Designing a minibinder against insect apolipoprotein D

The target was apolipoprotein D from Endopterygota, a member of the lipocalin family. The site was largely hydrophobic, formed by the N-terminal helix, a proline-containing strand just after it, and neighbouring strands and loops rich in phenylalanine. Every structure and outcome described here was predicted by computer, and none was tested experimentally.

Target sequence: MIWLYLGFFLVGSAVAQVPFLGGCPKVETMPNFNTQKYLGEWYEAERYFAFFEFGGKCVTATYQANDNGTVSVVNRQISSLSGVASSIKGFAAQKSPERSKLSVVFPSLPVHFDAPYWILDTDYTSYAVVWSCNDFGLFSTRNAWILTREQHPAVATVEKAYQVLDKNQISRAFFVRTDQKNCPQQSQSTTESSESNQIS

Starting binder, 75 residues: DDEEELVEMAFQFIRHIALQLREEDGDGELSFELFKALLVVALRQYDPTAGDDEEKFDAFARKQYKEFQEELRAQ

Predicted starting complex, target first:
């Protein structure tokens, strides 16, 4: 059943992109991108609106290096509608000499298209701005994410990400703020608070 | 049913372009060719073979285009 794939919100996925008239706009990707510094856990602070998803809360992406030079991707979310936690596994690879231009694939999905994952800017320690655009000639499909290392980032951190969007003339109008409140990941921390959430 | 739900989701996707055309050109109309191109992209998110049979898909797309235009006009 094709319907089993509906409702997944996927950072770095081509699914549920926003269509725009005309081709992909020119953007400036991050020079000298260091993949190793980018690894680890990121929280989704904001995302572009998406047509083929039902929204999620507590959205995270975890990146780890594979031996073959690709990056493993694990996206997690909790459905805002059902409260059900879900995850999906994929891989990211660089398809060009520009290290900040990756492509992401989720093998469990029935569709076969690469999802561009272009890092526009990151300081590796607080924020990242990610862009995805597919050019179909008369129109393009676009997506964007603001990722943060902290689940509840400071205003200044998010404002740095907004400056990257403004520099690239990427409209903020399609962004929605991801709900990161009351998430089980607080119970997954390495502290006693993680274990206390498991104990009634 | 599954096909009708996929088409309805595709209509939401395509409507976003139709609205952009109206904003950029007040009498801008979504052409059948652009509609068909958007429809195949939307459907291929769930069925990679959508649009492979060109004649069958063209007939299907023309039927959907008429319905889409009626729904857009009703708004």
């Amino acid at each position: 059943m094709i319907w089993l794939y509906l409702g997944f919100f996927l950072v770095g996925s081509a699914v549920a992109q926003v269509p725009f008239l005309g081709g992909c706009p020119k953007v400036e990707t991050m020079p000298n991108f260091n993949t190793q510094k980018y690894l680890g856990e990121w929280y989704e602070a904001e995302r572009y609106f998406a047509f083929f998803e039902f929204g999620g809360k507590c959205v995270t992406a975890t990146y780890q290096a594979n031996d073959n030079g690709t990056v493993s991707v694990v996206n997690r979310q909790i459905s805002s509608l059902s409260g059900v936690a879900s995850s999906i596994k994929g891989f990211a690879a660089q398809k060009s000499p520009e290290r900040s231009k990756l492509s992401v694939v989720f093998p469990s999905l029935p569709v076969h298209f690469d999802a561009p994952y272009w890092i526009l800017d990151t300081d590796y320690t607080s924020y990242a701005v990610v862009w995805s655009c597919n050019d179909f000639g008369l129109f393009s499909t676009r997506n964007a994410w603001i990722l943060t290392r902290e689940q509840h980032p400071a205003v200044a951190t998010v404002e740095k990400a907004y400056q990257v969007l403004d520099k690239n003339q990427i409209s903020r109008a399609f962004f929605v703020r991801t709900d990161q409140k009351n998430c089980p990941q607080q119970s997954q921390s390495t502290t006693e608070s993680s274990e206390s959430n498991q104990i009634s | 049913d599954d096909e009708e739900e996929l088409v309805e989701m595709a209509f939401q996707f395509i409507r976003h372009i139709a609205l952009q055309l109206r904003e950029e050109d007040g009498d801008g109309e979504l052409s059948f060719e652009l509609f068909k191109a958007l429809l195949v992209v939307a459907l291929r998110q769930y069925d990679p073979t959508a649009g492979d049979d060109e004649e069958k898909f063209d007939a299907f797309a023309r039927k959907q285009y008429k319905e889409f235009q009626e729904e857009l006009r009703a708004q």

The binder met the target mainly through two helices. Its first helix ran from target W3 and L6, past F51 and F52, to the strand bearing P19, F20 and L21. Its second lay against target F52, F136, L138 and F139. In each step, a script made several substitutions in the current lead, the best design up to that point, and the variant was compared with it.

Step 1. With L6N and F13L, computed binding went down sharply, and no reliable pose emerged. Binder L6, in the first helix, had made no consistent target contact, whereas F13 had sat among target P19, F51, F52 and T141. A leucine may fill that aromatic patch less well than a ring does, although asparagine, a poor helix former, could also have contributed.

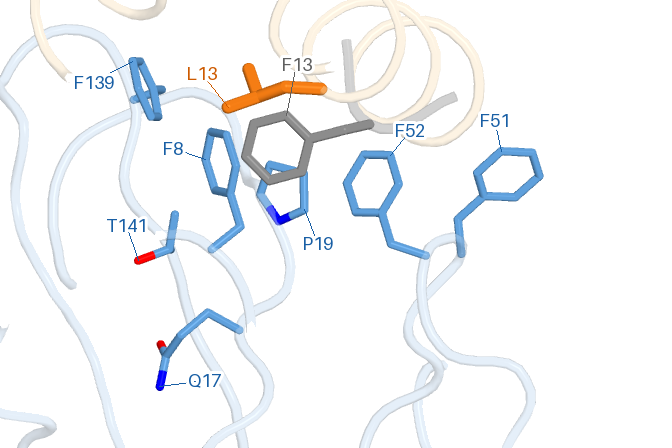
F13L is shown near target P19, F51, F52 and T141, with the old side chain gray, the new one orange and the target's residues blue. Dashes in these pictures mark polar contacts in a single prediction; the text goes by what most predictions agree on, which may be fewer bonds.

Step 2. L6V, A10G and Q45F together were predicted to be very harmful, leaving the binder's placement uncertain. Binder Q45, in the second helix, had hydrogen-bonded to the backbone of target A16 and rested on F52, and a phenylalanine side chain cannot make that bond. Binder L6 and A10 had little or no target contact, but valine and glycine may have loosened the first helix.

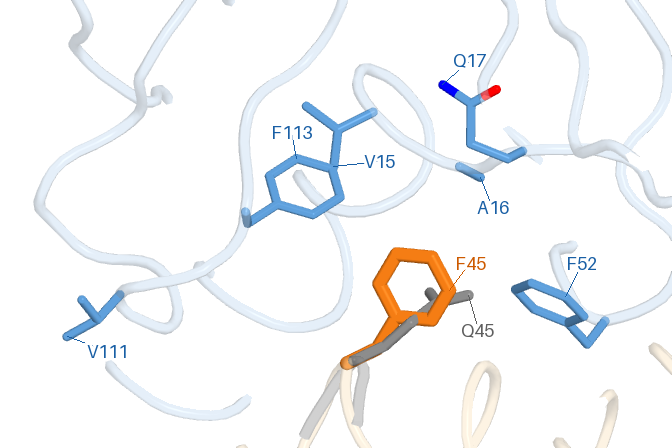
Q45F is shown with target V15, A16, Q17 and F52.

Step 3. The variant carrying H16Q and L38M was a poorer predicted binder. Binder H16 had touched target V18, P19, F51 and F174, of which glutamine kept P19 and F51. Methionine at 38 stayed on target F139 and added P19. Binder Q12 and F13 gained contacts, but Q45 and Y46 came away from target F52, and Q20 stopped packing against target L21. The cost may have come from this wider rearrangement.

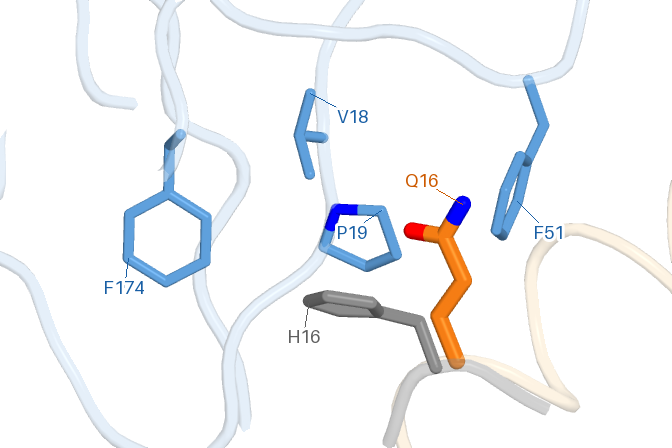
H16Q is shown with target V18, P19, F51 and F174.

Step 4. F13M, Q45L and Y46R were expected to hurt badly, and the complex could not be modelled with confidence. All three original side chains had lain against target F52, with binder Y46 also reaching target I2 and L6. Removing two rings and a hydrogen-bonding amide, while bringing a charge to an oily surface, plausibly undid that cluster.

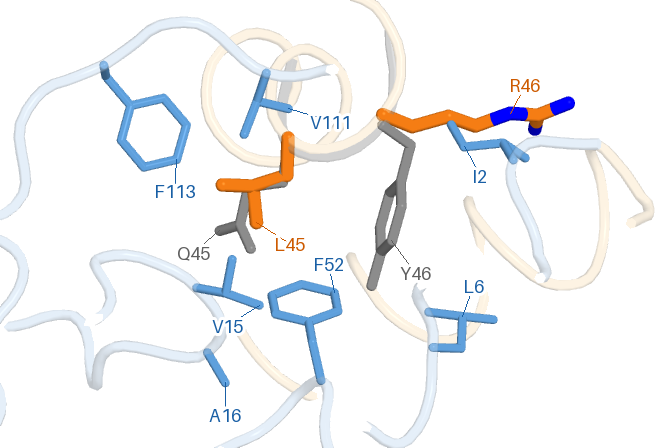
Y46R and Q45L are laid onto the earlier design's pose, with target I2, L6, A16 and F52.

Step 5. Combining Q20F with L21A gave a design predicted to bind far more weakly, with no dependable pose. Binder Q20 had hydrogen-bonded to the backbone of target P19 and L21 while lying against F20 and L21, and the binder's own L21 had met target L21. An exposed strand offers backbone groups that an amide can satisfy and a phenyl ring cannot. Alanine would also have offered less hydrophobic surface.

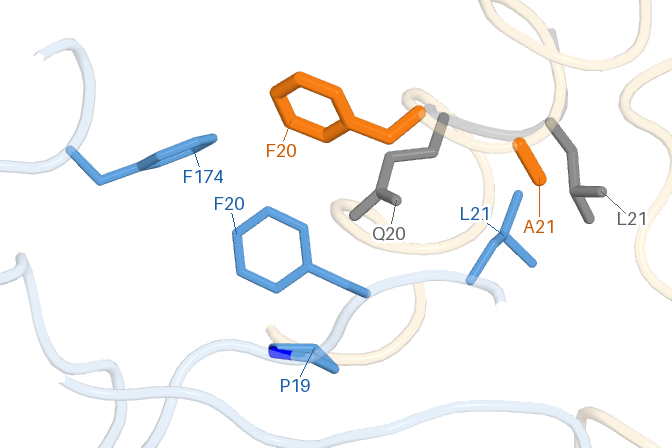
Q20F and L21A are laid onto the earlier design's pose, with target P19, F20 and L21.

Step 6. Computed binding fell steeply with L34H and Y46F. In the second helix, histidine at 34 kept target L138 but lost F139, while phenylalanine at 46 kept target L6 and F52 but lost I2. A polar histidine may suit the hydrophobic L138–F139 pair less than leucine, though such modest contact changes only partly explain so large a drop.

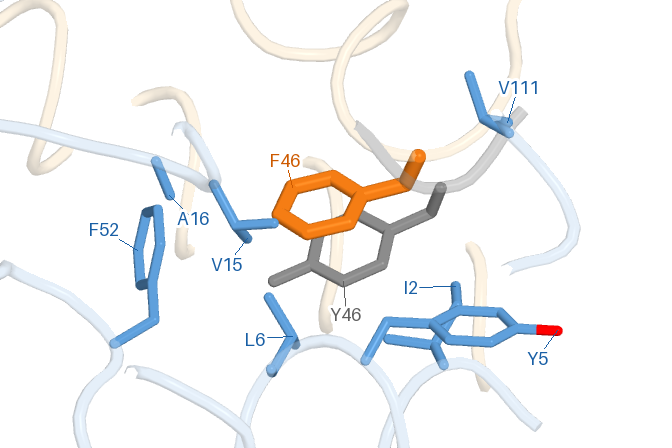
Y46F is shown with target I2, L6 and F52.

Step 7. E24K and V41Y produced a better predicted binder, which became the current lead. Binder E24, in the first helix, had only grazed target L21, and lysine made no lasting contact. Tyrosine at 41, in the second helix, kept valine's contacts with target F136 and F139, reached T141, and hydrogen-bonded to the backbone of A14. A ring filling space beyond valine's reach was the likelier cause, although the charge reversal was not tested separately.

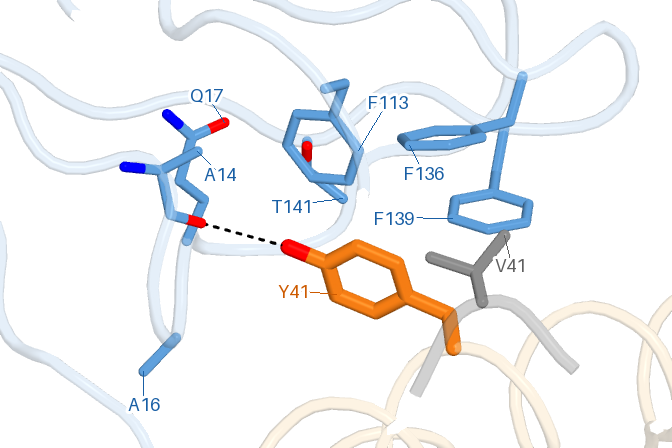
V41Y is shown with target A14, F136, F139 and T141.

Step 8. Adding D2Y and A42L was predicted to be strongly harmful. Binder D2 had brushed target W3, and tyrosine found no regular partner. Position 42 touched target F52 only lightly as either alanine or leucine. Farther away, binder H16 lost target F174 and Q20 lost its packing on target F20. The bulkier leucine may have disturbed how the helices sat, but the contacts gave no clear explanation.

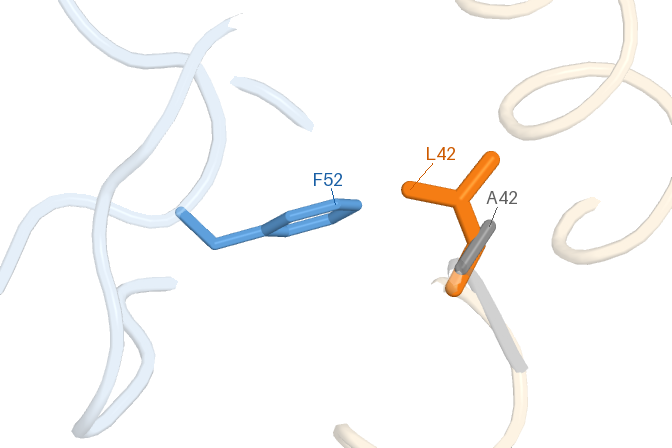
A42L is shown beside target F52, with the old binder laid onto the new pose.

Step 9. The L6F and Q20L variant was predicted to bind more weakly. Binder position 6 remained without a consistent target contact. Leucine at 20 gave up glutamine's backbone hydrogen bonds and its packing on target F20 and L21, merely skimming P19. Binder A37 gained target F139 and P48 gained target V111, apparently without compensating. This again suggested that the strand favored a polar partner.

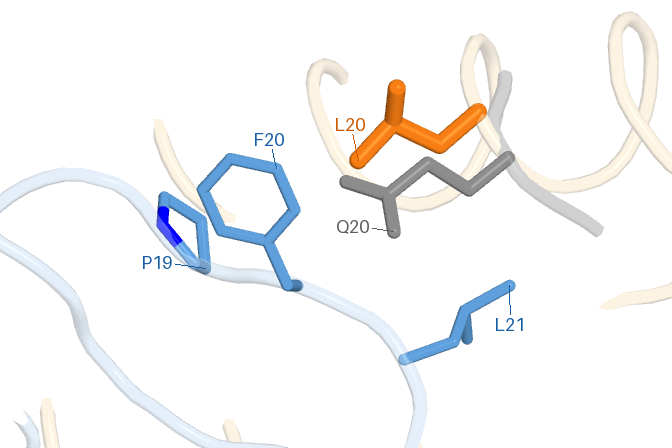
Q20L is shown with target P19, F20 and L21.

Step 10. E5R, Q20R and L38K sent computed binding far down, and no trustworthy pose was found. Binder E5 had rested on target W3, Q20 had bonded to the strand, and L38 had lain against target F139. Lysine at 38 would have put a charge in a hydrophobic contact, and arginine, which donates hydrogen bonds but does not accept them, may have been a poor stand-in for glutamine.

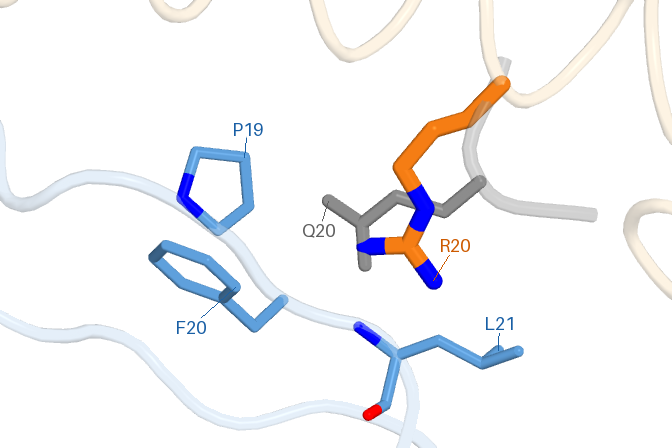
Q20R is laid onto the earlier design's pose, with target P19, F20 and L21.

Step 11. With I17Q and R44Q, the design was a much poorer predicted binder and could not be placed reliably. Binder R44, in the second helix, had no persistent target contact, whereas I17, in the first, had covered target P19, F20 and L21. Putting a polar amide against that nonpolar stretch was the more probable cause.

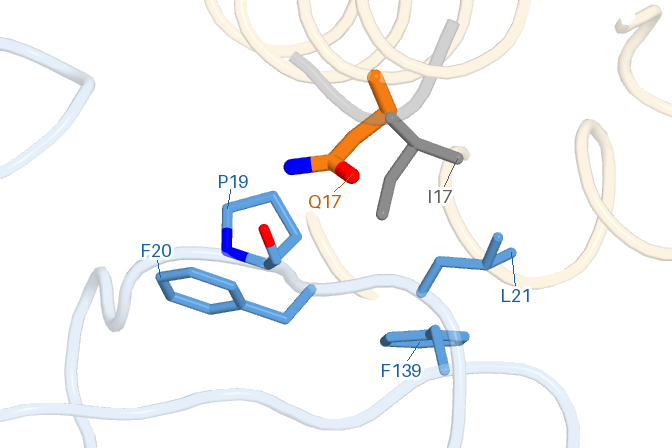
I17Q is laid onto the earlier design's pose, with target P19, F20 and L21.

Step 12. H16V and A37Q were expected to help, and this variant took over as the current lead. Valine at 16 kept target P19 and F51 but not V18 or F174. Glutamine at 37 lightly touched target F136, L138 and F139, where alanine had grazed only F139, and binder Y46 gained target Y5. Glutamine at 16 had kept the same partners in step 3, so contacts alone did not explain the difference. Valine's nonpolar surface may have suited P19 and F51 better, or the benefit may have come from position 37.

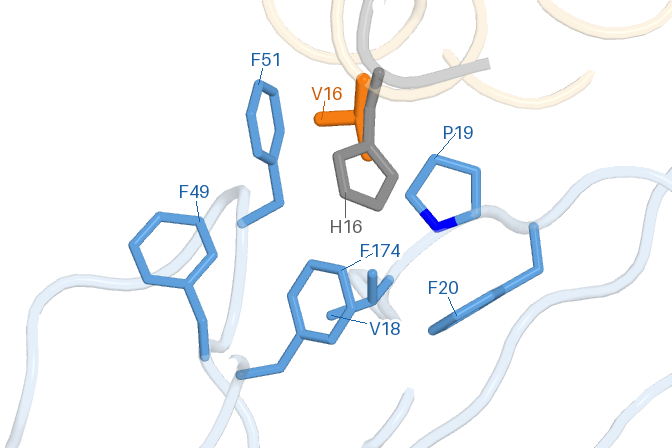
H16V is shown with target V18, P19, F51 and F174.

Step 13. D2P, I17V and Q20E were predicted to be harmless, with computed binding about unchanged, and were not carried forward. Proline at 2 settled against target M1, which aspartate had only brushed. Valine at 17 kept target P19 and L21 but lost F20. Glutamate at 20 retained glutamine's packing and the bond to the backbone of target L21, though not to P19, and binder Q37 closed onto target F139. Keeping 17 hydrophobic and 20 able to accept a hydrogen bond seemingly preserved enough of the fit.

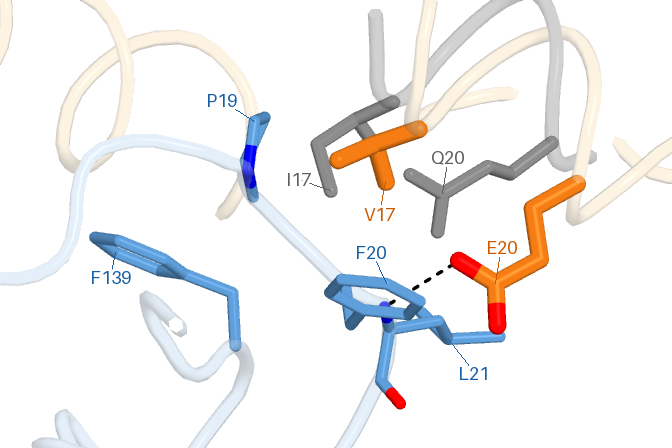
I17V and Q20E are shown with target P19, F20 and L21.

Step 14. Computed binding went up with D2E, Y41W and E70A, making this variant the current lead. Tryptophan at 41 gave up tyrosine's backbone hydrogen bond, by then made to target V15, but kept F136, F139 and T141 and added Q17 and F52. Glutamate at 2 lay against target I2, while position 70, in the third helix, stayed off the interface. Binder P48 gained target V111, and Y46 lost target Y5. The broad indole bridging target F52 and the F136–F139 patch probably mattered most, though it was not tested alone.

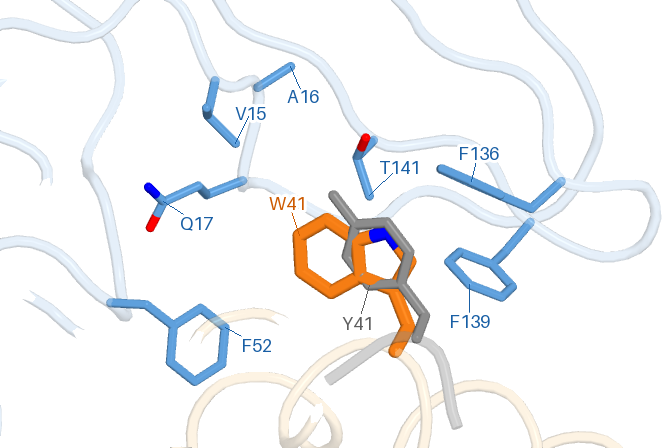
Y41W is shown with target Q17, F52, F136, F139 and T141.

Step 15. E2M and F13W were expected to hurt considerably. Methionine at 2 lost target I2. Tryptophan at 13 kept target P19 and F51 and added V18 and A50, but left F52, and the pose shifted. Binder Q12 picked up target F52, while V16 lost target P19, and Q20 lost both its bond to target P19 and its packing on F20. The indole seemed too large for the space, displacing the first helix along the strand.

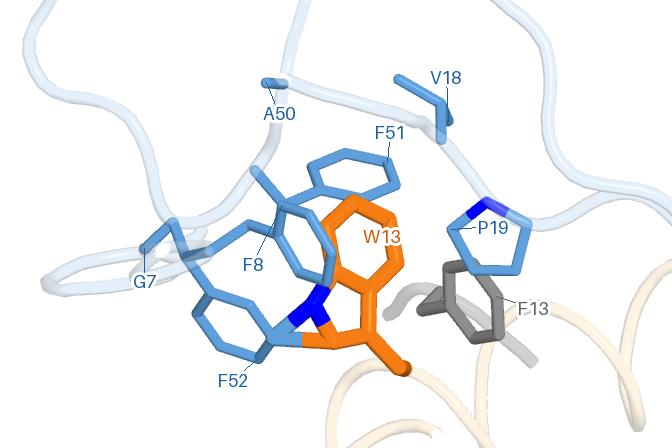
F13W is shown with target V18, P19, A50, F51 and F52.

Step 16. A design with F13V and Q20W was predicted to bind much more weakly, and its pose was unresolved. Valine was probably too short to replace binder F13 among target P19, F51 and F52. Tryptophan at 20 was bulky and lacked glutamine's hydrogen-bond acceptor for the target strand. Either could have been responsible.

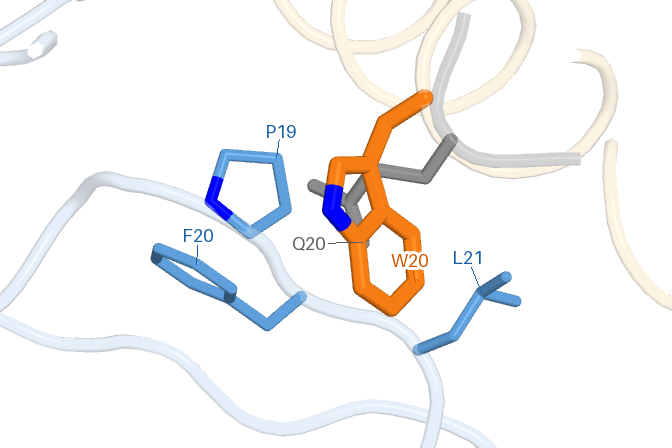
Q20W is laid onto the earlier design's pose, with target P19, F20 and L21.

Step 17. L6Y, L38F and P48F made a far poorer predicted binder, with no convincing pose. Binder L6 had no regular target contact, L38 had rested on target F139, and P48, in the loop after the second helix, had touched target V111. The added rings may have crowded the binder's core or the interface, and losing proline may have altered the loop.

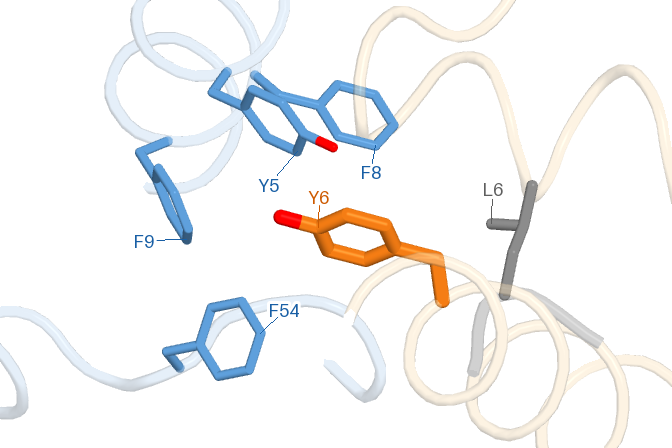
L6Y is shown with target Y5, F8, F9 and F54.

The best design overall came from step 14. It differed from the start by D2E, H16V, E24K, A37Q, V41W and E70A, had a confidently modelled interface, and was predicted to bind far more tightly.

Final binder: DEEEELVEMAFQFIRVIALQLREKDGDGELSFELFKQLLVWALRQYDPTAGDDEEKFDAFARKQYKEFQAELRAQ

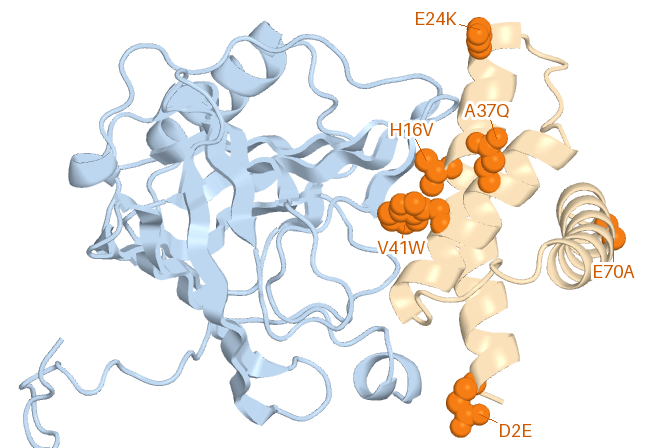
The whole final complex is shown with the target pale blue, the binder pale orange and the side chains that differ from the start as orange spheres.

Because substitutions always came in groups, the preferences at single positions were inferences. On the binder's first helix, the predictions favored phenylalanine at 13 against target P19, F51 and F52, since smaller and larger replacements alike accompanied large losses. They favored compact nonpolar residues at 16 and 17 along target P19 and its neighbours, and leucine at 21. At 20 they favored glutamine, or possibly glutamate, to hydrogen-bond to the target's backbone.

On the second helix, the predictions favored a large aromatic at 41, with tryptophan spanning target F52, F136 and F139 in the best design. Around it, they favored keeping binder L34 and L38 against target F139, A42 and Q45 beside target F52, and Y46 against target L6. They argued against polar or charged side chains at binder 17, 34 and 38, hydrophobic residues or arginine at 20, and added bulk at 13, 38 or 42.